# Designing a minibinder against an Arsenophonus PAS fold-4 domain

One isoleucine stands out in the binding site of this PAS fold-4 domain-containing protein from Arsenophonus. It lies on a strand where the starting design, an 85-residue minibinder, meets it through both backbone and side chain. All structures and binding effects described here are computed, and none has been measured.

Target sequence: MNDISINIIDSIIMMIENLDEPCGIKSINSEHIYMNNSARLFTNTPKNFSIEGKMDEAFPTTWSELFHELKEHDELTKIESSTMRVIEIDYWNGSSTLIPYISEKIPLLNKDKECIGVLWNAKKYSI

Starting binder: MSKLDLIIRIPVRKERRPRKESAEEVGREIRRIARKVLEQLLEEIKDKEPGLNRRSLRRFVEDFEEELDREVEDIVRRLKEEDDD

Computed backbone of the complex, before any changes:
Amino acid sequence: MNDISINIIDSIIMMIENLDEPCGIKSINSEHIYMNNSARLFTNTPKNFSIEGKMDEAFPTTWSELFHELKEHDELTKIESSTMRVIEIDYWNGSSTLIPYISEKIPLLNKDKECIGVLWNAKKYSI
Amino acid sequence: MSKLDLIIRIPVRKERRPRKESAEEVGREIRRIARKVLEQLLEEIKDKEPGLNRRSLRRFVEDFEEELDREVEDIVRRLKEEDDD
Repeated sequence: MNDISINIIDSIIMMIENLDEPCGIKSINSEHIYMNNSARLFTNTPKNFSIEGKMDEAFPTTWSELFHELKEHDELTKIESSTMRVIEIDYWNGSSTLIPYISEKIPLLNKDKECIGVLWNAKKYSI
Repeated sequence: MSKLDLIIRIPVRKERRPRKESAEEVGREIRRIARKVLEQLLEEIKDKEPGLNRRSLRRFVEDFEEELDREVEDIVRRLKEEDDD
């Protein structure tokens, strides 16, 4: 990752770190770079778990069971070079009822329109 | 005018359903929930882009329903197989 890409990612981190919305950044290789506090809460990621450099399958959460689907979503985002949305419905976090979330993945593009990473967010829709 | 770039995927299941729900009940509930989310998404899109082509929105809904049908059939089949074990 070059200096321009690092500056873009650092700027995005500054923008999302205090949002109430779960947000994070993955590298071009689907390795986690950053997750804000809301994202850690949303995914039940322990505070002492280091996420940097890890792929989804390494997480100690129920979300890691979906690592194939999550990687597929990352790849589609990179290939299409456009925002990709997925509706996710499951019994998240031990819920006894089905809960819908929309996952949104946004390609981070440099000025030459090359993808340098993936910004993701997730939010619950009121049913 | 921004492109409406949405691909619908319903992540298929983990076995966390309450023991009393049948595969068919889970599938029906998934359909109901997914359609409610779609309604809210369409309202957001219409508010943000009021001049958006109605034919494009109809195509988007049709593609969503087709994908939803495939995903629900998959999860129902998988859950029935697990119930037989």

That isoleucine is target I87. The binder's strand hydrogen-bonds to its backbone, both binder helices touch it, and a binder loop reaches target Y91. Each trial alters the template, the best design so far, at several positions, so explanations are inferences. Residues belong to the binder unless marked as the target's.

## The paired strands and their flanks

In trial 1, the mutant with I to E at position 7 and I to V at position 8 should bind more avidly than the starting design. Both isoleucines only grazed the target. E7 now forms backbone hydrogen bonds with target R85 and I87, and V8 rests against target I87, suggesting better strand pairing. Both changes enter the template.

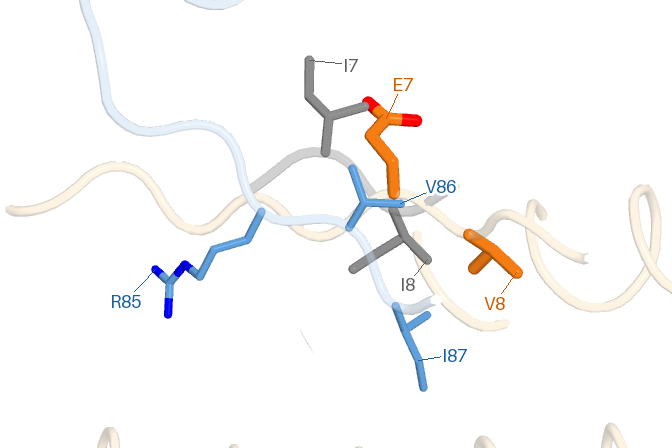
I to E at position 7 and I to V at position 8 beside target R85, V86 and I87, with old side chains gray, new ones orange and target residues blue. Each close-up shows one of several predicted models, with close polar atoms joined by dashes; some don't hold up in repeat predictions, and the text doesn't count them.

When trial 2 introduces D to F at position 5, Q to H at position 40 and L to V at position 41, the predicted complex is weaker. F5 gains packing against target E80, S82 and M84. In the first helix, however, H40 loses the hydrogen bond to the backbone of target S126, and the shorter V41 leaves target I102, which may outweigh that gain.

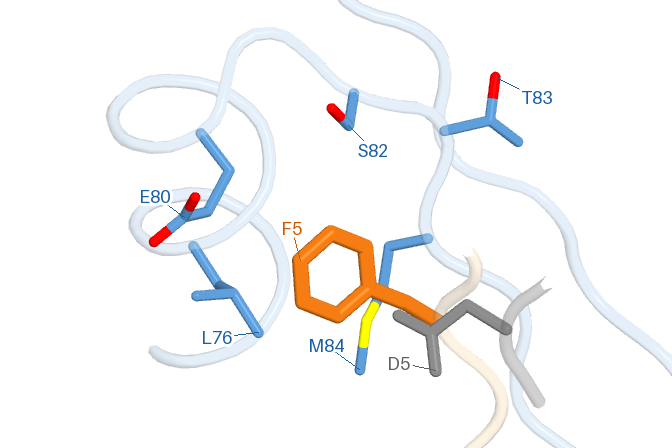
D to F at position 5, near target E80, S82 and M84.

Bearing L to V at position 6, R to F at position 13 and R to E at position 17, the trial 3 binder is predicted to bind far less strongly. V6 keeps target I87 but gives up target R85, V86 and I102. Although F13 reaches target D90 and Y91, E17 and P18 lose the latter, so both strand and loop probably suffer.

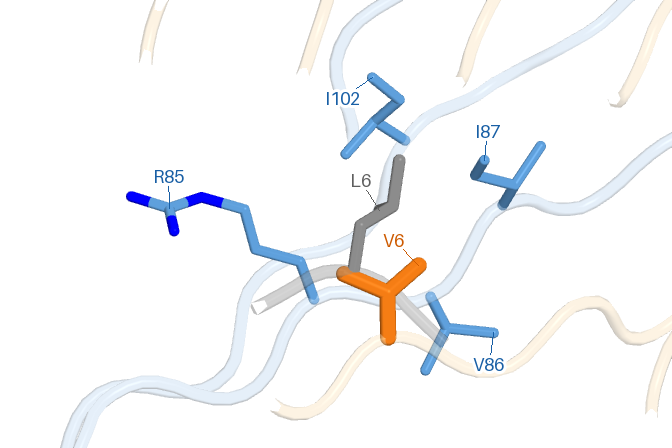
L to V at position 6, near target R85, I87 and I102.

In trial 4, R to M at position 17, I to T at position 30 and E to S at position 44 appear to impair modelled binding. M17 and T30 preserve their predecessors' packing. The short, neutral S44 forfeits a salt bridge with target K123 and a hydrogen bond to target Y125, a plausible cost.

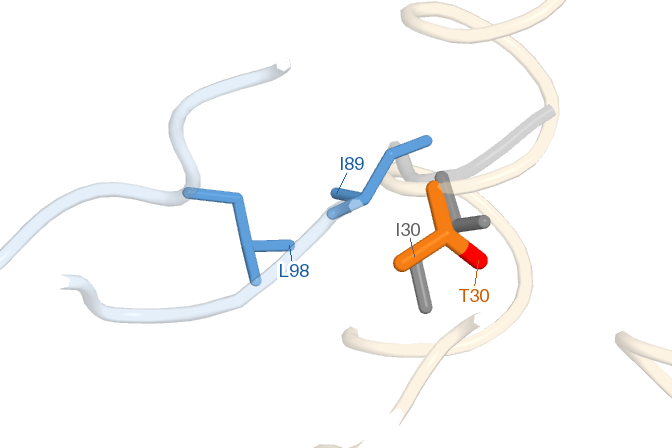
I to T at position 30, near target I89 and L98.

With R to M at position 9, R to K at position 13 and Q to S at position 40 in trial 5, predicted binding suffers. M9 keeps the strand pairing, and K13 bridges to target E65. Yet methionine removes a positive charge near target E69, and S40 no longer reaches the backbone of target S126.

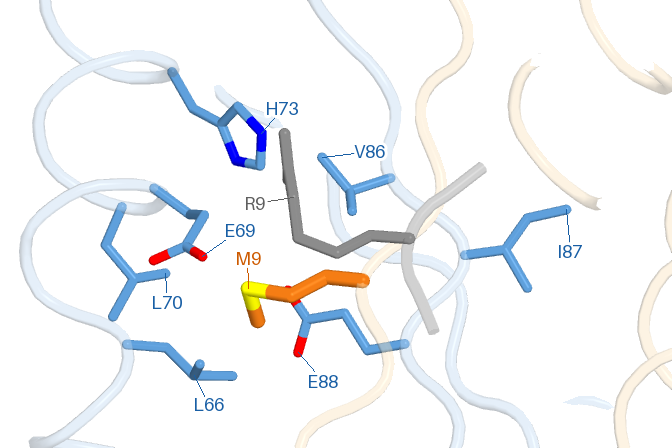
R to M at position 9, near target L66, E69, L70 and E88.

In trial 6, the mutant with D to F at position 5, R to N at position 16 and I to A at position 30 should bind more avidly than the template. Where aspartate hardly touched, F5 covers target L76, E80, S82 and M84 and pairs with the backbone of target R85. N16 surrenders salt bridges to target E65 and D90, and A30 loosens contact with target I89, leaving the ring as the likeliest benefit. All three changes carry forward.

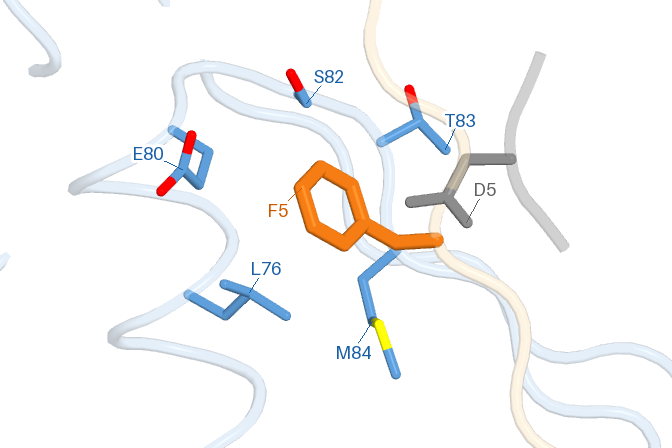
D to F at position 5, near target L76, E80, S82 and M84.

When trial 7 introduces R to N at position 9, I to V at position 10 and A to V at position 30, the modelled complex is weaker. Both valines pack against target I89. N9 hydrogen-bonds to target E88 but loses the salt bridge with target E69, again suggesting that this acidic surface prefers arginine here.

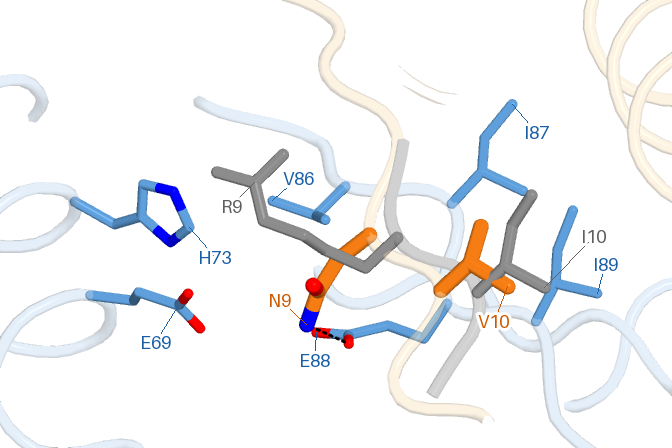
R to N at position 9 and I to V at position 10, near target E69, E88 and I89.

## The acidic helix and the nonpolar sheet face

Bearing F to Y at position 5, E to G at position 7 and E to K at position 71, the trial 8 binder is expected to bind more strongly. Y5 keeps the ring's packing and adds a hydrogen bond to target E80. G7 loses contact with target H73 but retains the strand pairing and removes a negative charge near target E69, with which K71, in the second helix, now forms a salt bridge. Charge complementarity probably helps, and this becomes the template.

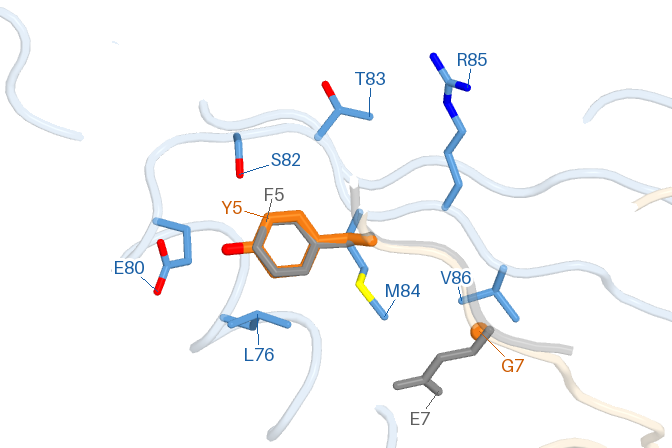
F to Y at position 5 and E to G at position 7, near target E80, M84 and R85.

In trial 9, L to N at position 6, E to V at position 21 and K to Q at position 71 appear to impair predicted binding. Position 21 remains peripheral. The polar N6 bonds to the backbone of target R85 but abandons target I87, while Y5 loses target E80 and the neutral Q71 loses target E69.

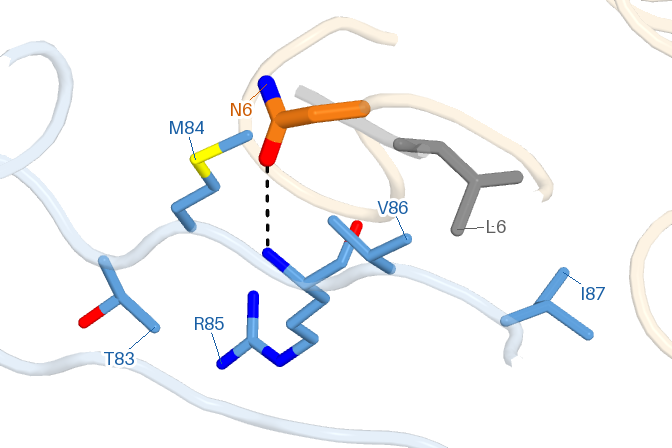
L to N at position 6, near target M84, R85 and I87.

With Y to I at position 5, I to L at position 10 and P to N at position 11 in trial 10, predicted binding is essentially unaffected, and the template stands. I5 retains most of the packing but cannot hydrogen-bond to target E80. L10 settles against target I89 and N11 bonds to target E88 and I89, perhaps compensating.

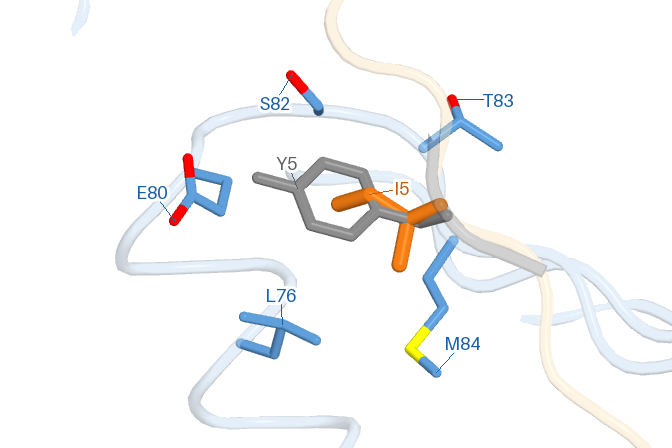
Y to I at position 5, near target L76, E80 and M84.

In trial 11, the mutant with A to I at position 34, E to Y at position 44 and K to Y at position 71 should bind less avidly. I34 packs against target I87 and I89, but F64 loses the former, possibly through crowding. Y44 finds no lasting partner, and Y71 cannot replace the salt bridge.

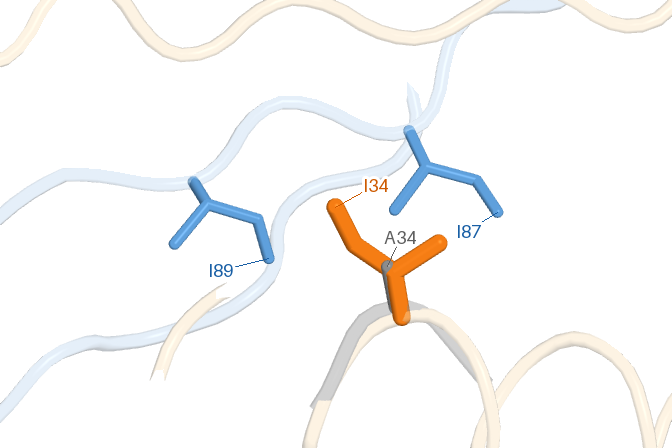
A to I at position 34, near target I87 and I89.

When trial 12 introduces I to T at position 33, Q to N at position 40 and K to T at position 71, the computed complex is weaker. The smaller, polar T33 loses target L98 and I127, N40 loses hydrogen bonds to target Y125 and S126, and T71 loses target E69. Any of these could account for the result.

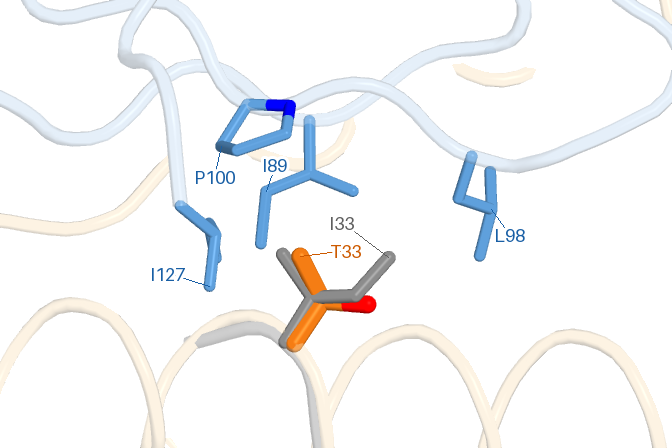
I to T at position 33, near target I89, L98, P100 and I127.

## The rim of the interface

Bearing Y to E at position 5, P to K at position 18 and R to L at position 78, the trial 13 binder is predicted to bind less strongly. K18 preserves proline's contacts. E5 packs only against target M84 and may be repelled by target E80, while L78 gives up a salt bridge with target E65.

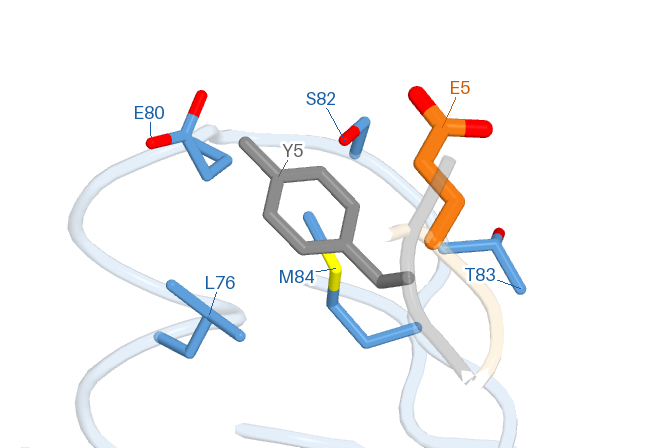
Y to E at position 5, near target L76, E80 and M84.

In trial 14, V to M at position 8, I to M at position 33 and L to M at position 41 appear to impair modelled binding. M33 and M41 keep the earlier contacts. M8 only brushes target I87, and Y5 loses its bonds to target E80 and R85, so the longer side chain may unsettle the strand.

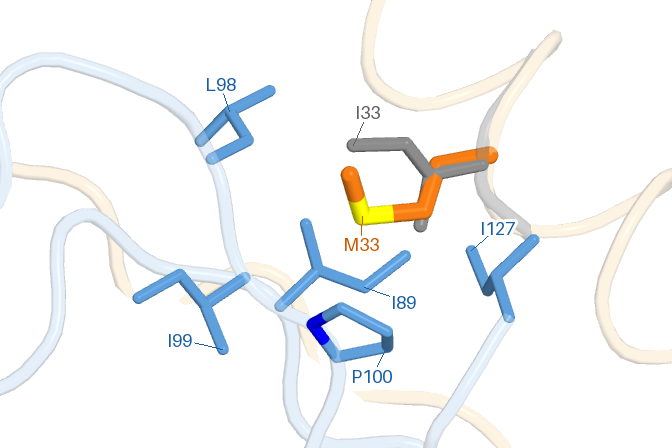
I to M at position 33, near target I89, L98, P100 and I127.

With R to Y at position 13 and A to G at position 30 in trial 15, predicted binding is about the same, and the template stays. Y13 trades the salt bridge with target E65 for packing against target W63, L66 and W92, apparently an even exchange. G30, like alanine, scarcely meets the target.

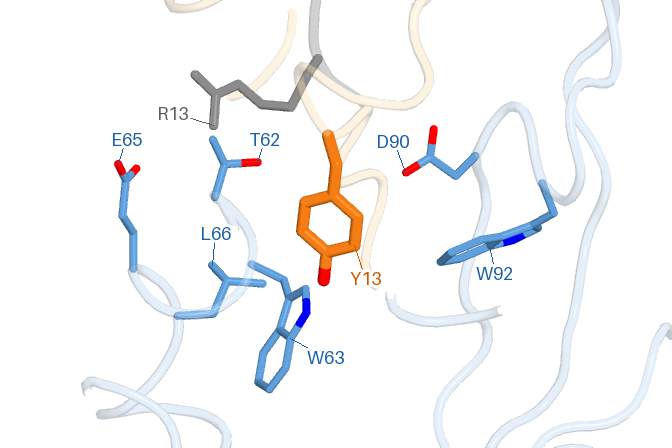
R to Y at position 13, near target W63, E65, L66 and W92.

In trial 16, the mutant with A to Y at position 30 and R to P at position 78 should bind far less avidly. Y30 packs against target I89 and L98, but P78 loses target E65, and G7 unpairs from target R85. The bulky ring may displace the binder, or proline may distort the second helix.

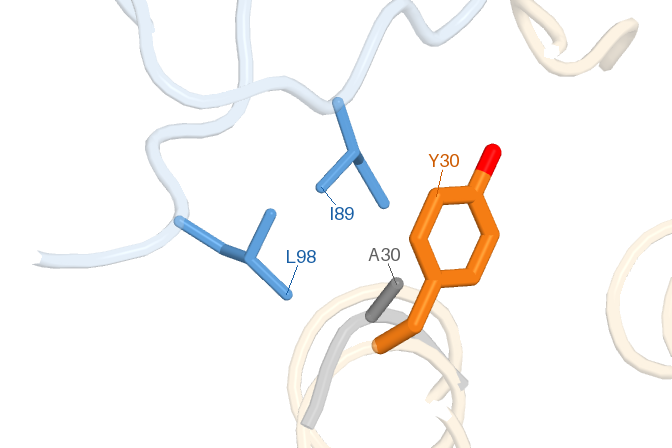
A to Y at position 30, near target I89 and L98.

## What the target wants

The best design is that of trial 8, predicted to bind far better than the start. Its changes are Y5, G7, V8, N16, A30 and K71.

Final binder: MSKLYLGVRIPVRKENRPRKESAEEVGREARRIARKVLEQLLEEIKDKEPGLNRRSLRRFVEDFEEELDRKVEDIVRRLKEEDDD

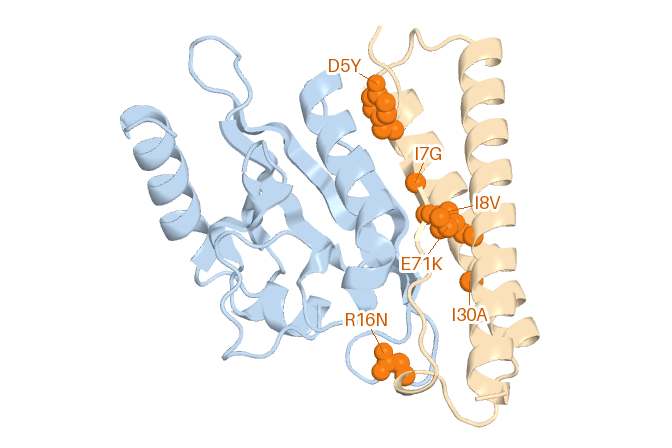
The final complex, with the target pale blue, the binder pale orange and side chains that differ from the start as orange spheres.

The predictions favor backbone pairing of positions 5, 7 and 9 with target R85, I87 and I89, supported by nonpolar L6 and V8. Position 5 suits tyrosine or another substantial hydrophobic side chain over target L76 and M84. Target E65 and E69 invite positive charge, supplied by R9, K71 and R78, while position 13 tolerates arginine or tyrosine. Along the first helix, the favored pattern is a small residue at position 30, I33 against the nonpolar sheet, and Q40 reaching the backbone of target S126.

The predictions weigh against acid at position 5, shorter side chains at positions 6, 33 and 40, bulk at positions 8, 30 and 34, and proline in the second helix. Since changes always came in groups, each preference remains an inference.